The target is a YezG family immunity protein from Pararhizobium: MATLDSPAEIYNHVFDALLMLPEGDWLEIHLHADVDDGSVGLTADYRTNTDSTENLDVRKLDHSVSKAIRDLRRIMAGSTGKEWTKAHFLLKRSGEYSVHFD

The starting nanobody, numbered sequentially along its chain, is: QVQLQESGGGLVQAGGSLRLSCAASGHTDILVVMGWFRQAPGKEREFVGAIRWRDGSTSYADSVKDRFTISRDNAKNTVYLEMNNLKPEDTAVYYCAAYFLLGQDVTAASSYNYWGQGTQVTVSS

This is the structural model for those sequences.
Amino acid sequence: MATLDSPAEIYNHVFDALLMLPEGDWLEIHLHADVDDGSVGLTADYRTNTDSTENLDVRKLDHSVSKAIRDLRRIMAGSTGKEWTKAHFLLKRSGEYSVHFD
Amino acid sequence: QVQLQESGGGLVQAGGSLRLSCAASGHTDILVVMGWFRQAPGKEREFVGAIRWRDGSTSYADSVKDRFTISRDNAKNTVYLEMNNLKPEDTAVYYCAAYFLLGQDVTAASSYNYWGQGTQVTVSS
């Protein structure tokens, strides 16, 4: 996949990678990113239909996910002037999603 | 992941009809929308039409409205594009595409995560 140049392309890429991590039925997948000028820190988990939360091993994510998140920060800084340091990606089984920034 | 395969392209005379097929395989239960795009030489890829995976509702670009029909066969995980009254300006490579995030712009190519390889449609005068 070439360079991702829009938030929509980035969201699709990040969420597509997350879909592959759960090893069972899931209702929600969460990814938390801490981003600064030199690094991206990731943690992830998912929730099941039995209301349990399971950790996901983010080391299994392709390195392109961290690149996509840094690119999103750059794109948003260029268009909004805000340089967030945290992002929370949420995907529901229904296809509903959200991304929140701090 | 999801794989998409188009078929049914070819050469047809103006005024004629053609049906394209797009077969989806893999994790198809996550899909929300399947759509058709086309790209003529030297032009940007343009939206043709789309069908919502779960309820079957459709939308179309104005240029093809009333001539093209999208339908779905759930048993085969296949979407069809029936093209009638074809015109030379319909000549293009036709792409099947799909996405899985709700609320995305159905007409924007950037919304679509999965793409087929394309099938050529040529309409001669």

All structures and binding effects here are computed, and only experiments could confirm them.

Round 1 gives the binder leucine in place of Gln104 and glutamate in place of Ser110, both in CDR3. Gln104 and the Ser110 backbone hydrogen-bond to target Asn12, and Ser110 also touches target Glu9. The pair outperforms the start in silico and becomes the baseline. Both hydrogen bonds disappear, but Leu104 now rests against target Tyr97, and Glu110 stays beside Glu9. The new hydrophobic contact may explain the gain, though neither substitution is tested alone.

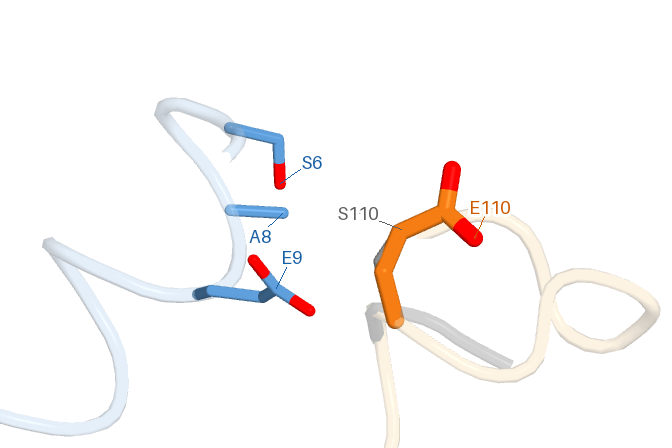
Glutamate (orange) in place of Ser110 (gray), with target Ser6, Ala8 and Glu9 in blue. The close-ups each come from a single predicted structure, whose polar contacts are dashed; the discussion ignores those that don't recur across predictions.

Round 2 tries aspartate in place of Leu102 and serine in place of Tyr114, both in CDR3. Leu102 lies along target Ser94, Gly95 and Glu96, pairing backbones with Gly95, while Tyr114 hydrogen-bonds to target Asp16. The variant scores far below the baseline and cannot be placed reliably. A carboxylate near Glu96 may be repelled, and serine is probably too short to reach Asp16.

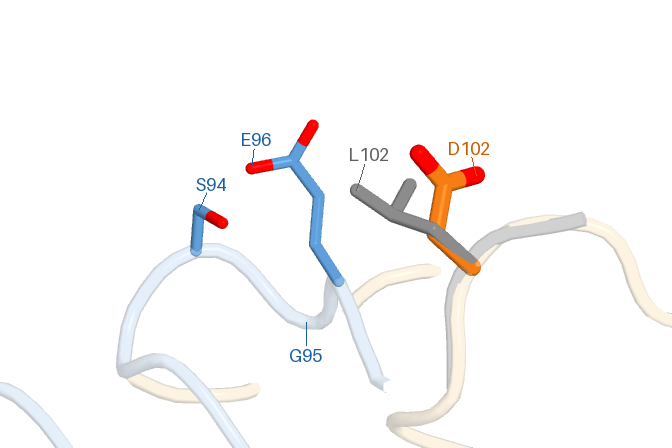
Aspartate in place of Leu102, with target Ser94, Gly95 and Glu96.

Round 3 puts glutamate in place of CDR1's Asp29, which forms a salt bridge with target Arg93, and isoleucine in place of Leu104, which touches target Tyr97. Predicted affinity is much lower. Both changes look conservative, and without a dependable model of the complex the cause is unclear.

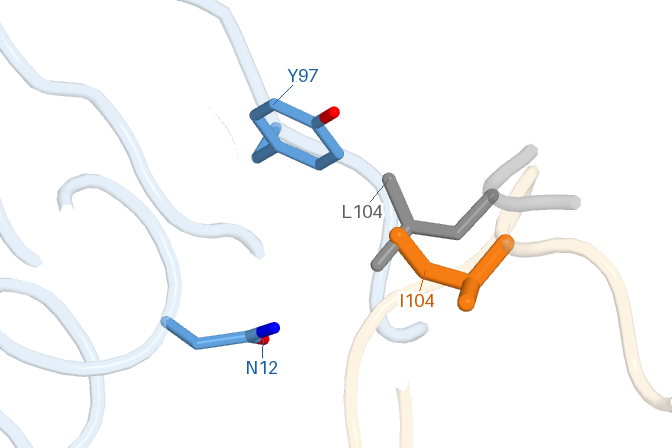
Isoleucine in place of Leu104, with target Asn12 and Tyr97.

Round 4 uses asparagine in place of Leu101 and serine in place of Tyr112, both in CDR3. Leu101 nestles among target Tyr11, Asn12, Phe15 and Tyr97, whereas Tyr112 only grazes Asn12. The pair is predicted to be severely damaging, leaving the binding mode uncertain. A polar amide is probably a poor match for that largely aromatic pocket.

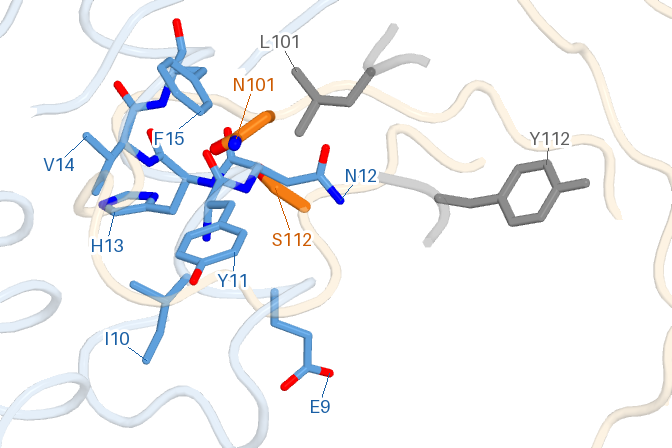
Asparagine in place of Leu101 and serine in place of Tyr112, overlaid on the earlier pose, with target Glu9 through Phe15.

Round 5 has phenylalanine in place of Leu101, in that same pocket, and aspartate in place of CDR3's Asn113, which touches target Asn12. It underperforms badly in silico, with no trustworthy placement. The ring may be too bulky, or the new acid may repel target Asp16.

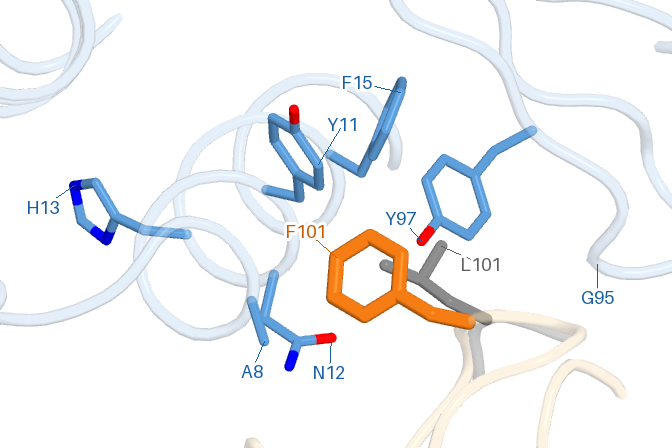
Phenylalanine in place of Leu101, overlaid on the earlier pose, with target Tyr11, Asn12, Phe15 and Tyr97.

Round 6 brings asparagine in place of Leu102, beside target Gly95, and threonine in place of Tyr112, which skims target Asn12. This scores far below the baseline, and no convincing complex emerges. Leucine's packing may be missed, or Tyr112 may help shape the binder's loop.

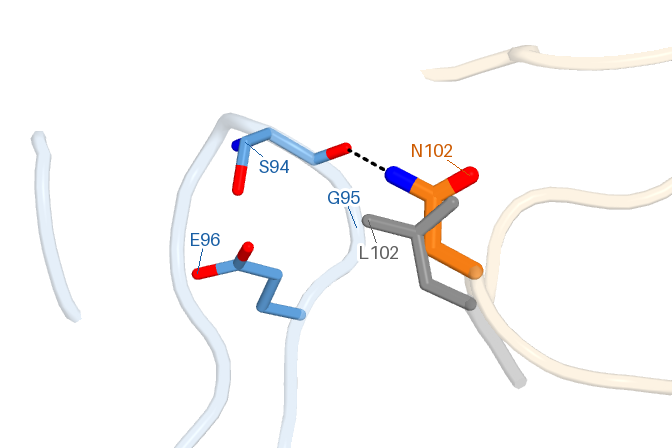
Asparagine in place of Leu102, with target Ser94, Gly95 and Glu96.

Round 7 combines glutamate in place of Asp29, leucine in place of Ile30 and arginine in place of Leu102. The old residues meet target Arg93, Leu19 and the stretch around Gly95, respectively. Predicted affinity is lower. Glu29 and Arg102 keep their predecessors' contacts, and Leu30 adds target Trp26 and Arg93. Binder Arg54 loses its hydrogen bond to the target Ser94 backbone, but the contacts do not clearly explain the drop.

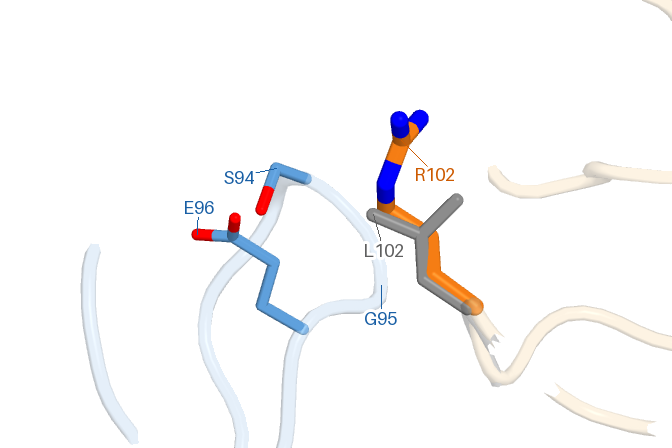
Arginine in place of Leu102, with target Ser94, Gly95 and Glu96.

Round 8 tests glutamate in place of Leu101, in the aromatic pocket, and threonine in place of Glu110, next to target Glu9. The combination is predicted to be highly damaging, and its position on the target is unresolved. Burying a charge among aromatic rings is a likely cost.

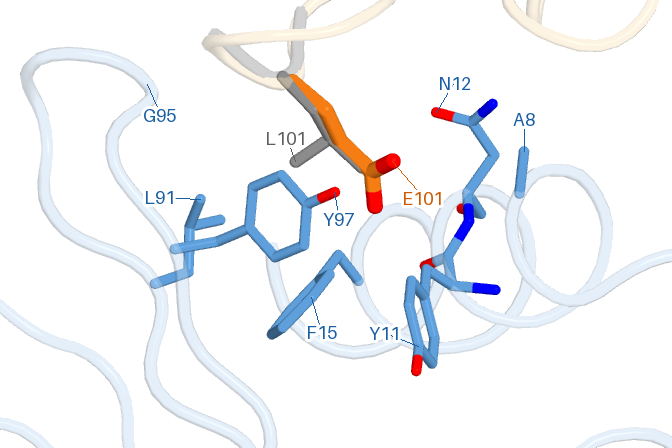
Glutamate in place of Leu101, overlaid on the earlier pose, with target Tyr11, Asn12, Phe15 and Tyr97.

Round 9 introduces tyrosine in place of Leu102, the partner of target Gly95, and isoleucine in place of Tyr114, the partner of target Asp16. The variant scores far below the baseline. Tyr102 keeps the backbone bond but leaves target Ser94, and Ile114 makes no lasting contact. Losing the hydrogen bond to Asp16 plausibly contributes.

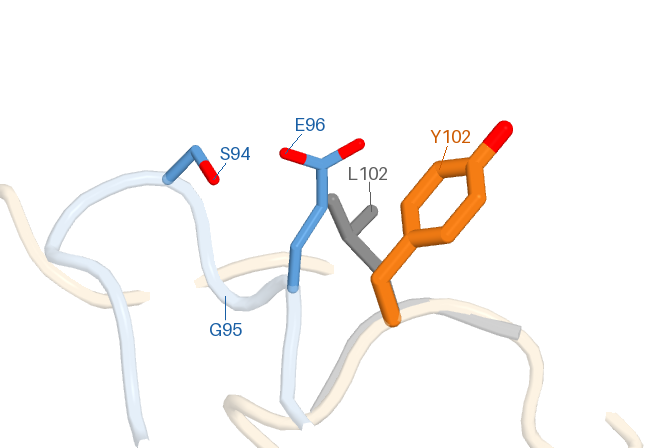
Tyrosine in place of Leu102, with target Ser94, Gly95 and Glu96.

Round 10 pairs phenylalanine in place of the pocket residue Leu101 with aspartate in place of Tyr114, which bonds to target Asp16. Predicted affinity is far lower, with no reliable bound arrangement. The pocket may be crowded, and an acid facing Asp16 would trade a hydrogen bond for repulsion.

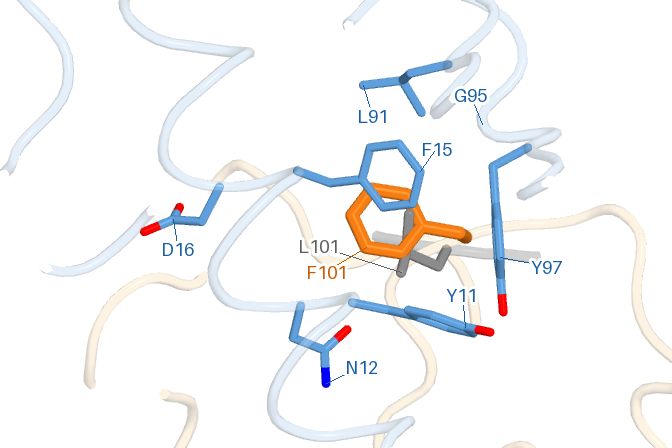
Phenylalanine in place of Leu101, with target Tyr11, Asn12, Phe15 and Tyr97.

Round 11 puts isoleucine in place of Val32 (CDR1), aspartate in place of Arg52 (CDR2) and arginine in place of Asn113. Val32 brushes target Ser94 and Gly95, Arg52 has no consistent partner, and Asn113 touches target Asn12. The trio is predicted to be advantageous and becomes the baseline. Arg113 keeps the Asn12 contact, hydrogen-bonds to target His13 and forms a salt bridge with target Asp16. Binder Glu110 gains a backbone bond to Asn12, while binder Arg54 loses its bond to Ser94. Ile32 and Asp52 add no contacts, so arginine's reach and charge are the likeliest explanation, though its effect is not isolated.

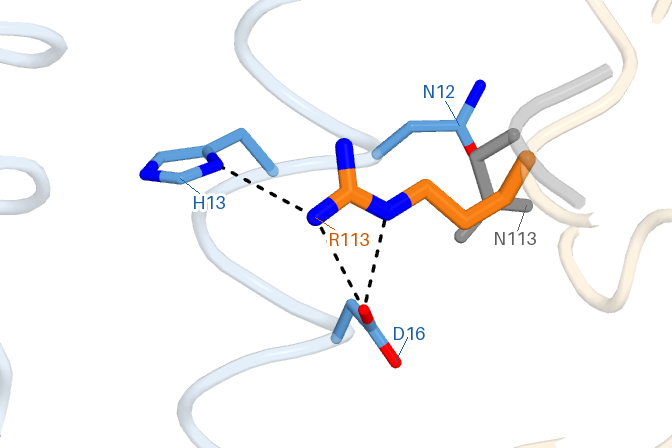
Arginine in place of Asn113, with target Asn12, His13 and Asp16.

Round 12 tries tryptophan in place of Phe100 and methionine in place of Leu102. CDR3's Phe100 lies against target Phe15, Asp16 and Leu19, and Leu102 against target Gly95 and Glu96. The pair underperforms heavily in silico. Met102 preserves the contacts, but Trp100 trades Asp16 for target Leu91. Binder Gln1 also leaves target Met20, and Glu110 loses its bond to target Asn12, suggesting that the larger ring shifts the binder.

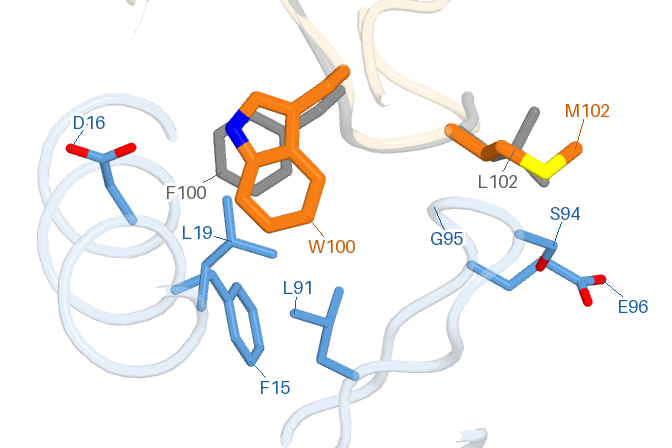
Tryptophan in place of Phe100 and methionine in place of Leu102, with target Phe15, Asp16, Leu19, Leu91, Gly95 and Glu96.

Round 13 has methionine in place of CDR1's His27, which touches target Met20, and asparagine in place of Leu104, by now only skimming target Asn12 and Tyr97. This scores above the baseline and replaces it. Met27 settles against target Leu19 as binder Ile30 eases away, and Asn104 hydrogen-bonds to Tyr97. A defined polar contact may be worth more here than marginal packing, although Met27 could also contribute.

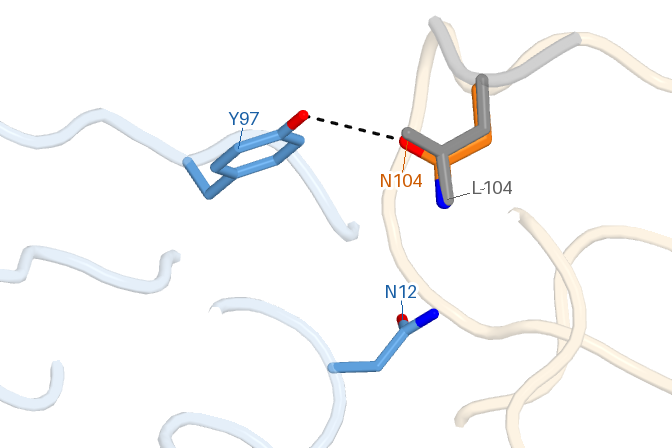
Asparagine in place of Leu104, with target Asn12 and Tyr97.

Round 14 uses alanine in place of Ile30, loosely touching target Leu19 and Arg93, and valine in place of Asn104, bonded to target Tyr97. Predicted affinity is much lower, and the complex is poorly defined. Valine's side chain cannot make that hydrogen bond, and alanine may leave CDR1 less well supported.

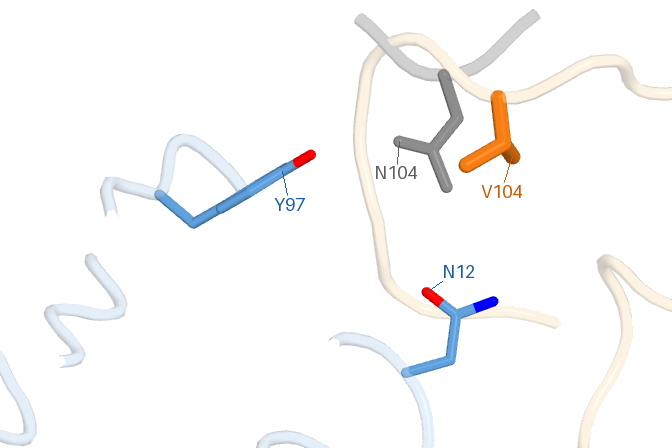
Valine in place of Asn104, with target Asn12 and Tyr97.

Round 15 brings isoleucine in place of Leu101, in the aromatic pocket, and proline in place of CDR3's Ser111, whose backbone bonds to target Asn12. Together they are predicted to be very damaging, with no credible placement. Proline may distort the backbone that meets Asn12, and isoleucine's branching may fit the pocket poorly.

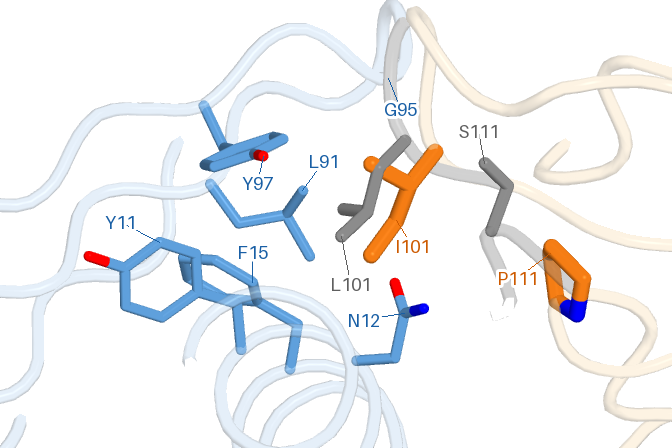
Isoleucine in place of Leu101 and proline in place of Ser111, with target Tyr11, Asn12, Phe15 and Tyr97.

Round 16 combines leucine in place of Met27, tyrosine in place of Phe100 and valine in place of Tyr112. Met27 and Phe100 share target Leu19, Phe100 also meets target Phe15 and Asp16, and Tyr112 grazes target Asn12. The variant scores far below the baseline and has no clear binding mode. Burying a hydroxyl at 100 or losing loop support at 112 could be responsible.

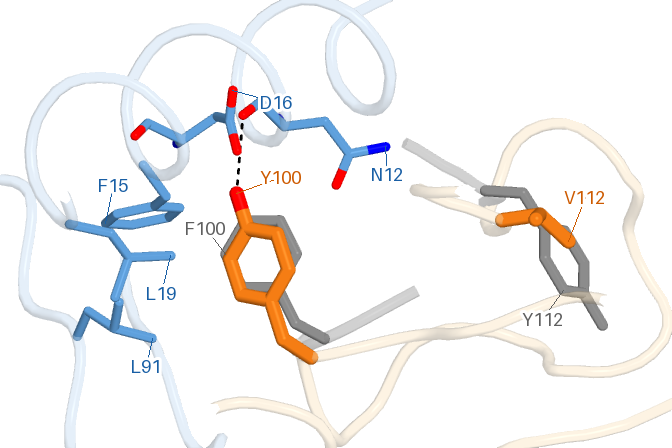
Tyrosine in place of Phe100 and valine in place of Tyr112, with target Asn12, Phe15, Asp16, Leu19 and Leu91.

Round 17 tests glutamine in place of Asp29, paired with target Arg93, and tyrosine in place of CDR2's Arg54, lightly touching target Ser94. It underperforms by a wide margin in silico. Tyr54 leans on Arg93, but Gln29 only brushes target Leu19 and Met20, and binder Met27 leaves Leu19. The new packing probably cannot make up for the lost salt bridge.

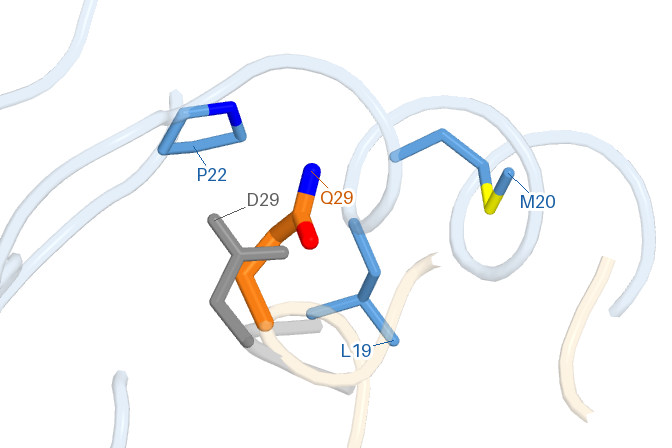
Glutamine in place of Asp29, with the old binder overlaid on the new pose and target Leu19, Met20 and Pro22.

The best design is the baseline from round 13, which scores far above the start in silico. It carries the new residues Met27, Ile32, Asp52, Asn104, Glu110 and Arg113, and its interface is predicted with confidence: QVQLQESGGGLVQAGGSLRLSCAASGMTDILIVMGWFRQAPGKEREFVGAIDWRDGSTSYADSVKDRFTISRDNAKNTVYLEMNNLKPEDTAVYYCAAYFLLGNDVTAAESYRYWGQGTQVTVSS

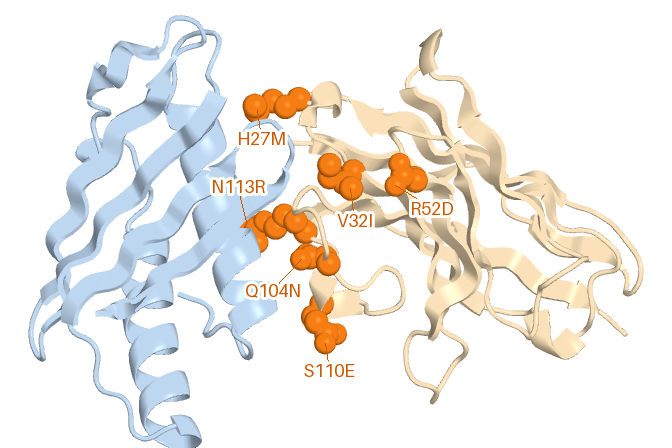
The whole final complex, with the target pale blue, the binder pale orange and side chains that differ from the start as orange spheres.

The predictions favor a binder whose CDR3 spans the target helix around Asn12 and Asp16 and the strand from Gly95 to Tyr97. Its core is hydrophobic and closely sized: Phe100 against target Phe15 and Leu19, Leu101 in the aromatic pocket, and Leu102 pairing backbones with target Gly95.

Around that core, they favor matched polar partners. Binder Arg113 and Tyr114 engage target Asp16, the backbone at 110 and 111 meets target Asn12, a small amide at 104 bonds to target Tyr97, and an acid at 29 pairs with target Arg93. At the edge, binder Met27 covers target Leu19, and framework Gln1 also bonds to Asp16.

Because substitutions always come in groups, the lessons for single positions remain inferences. With that caveat, the predictions argue against polar, charged or differently shaped residues at 101 and 102, larger side chains at 100, proline at 111, removing the tyrosines at 112 and 114, neutralizing position 29, and placing acids opposite target Asp16.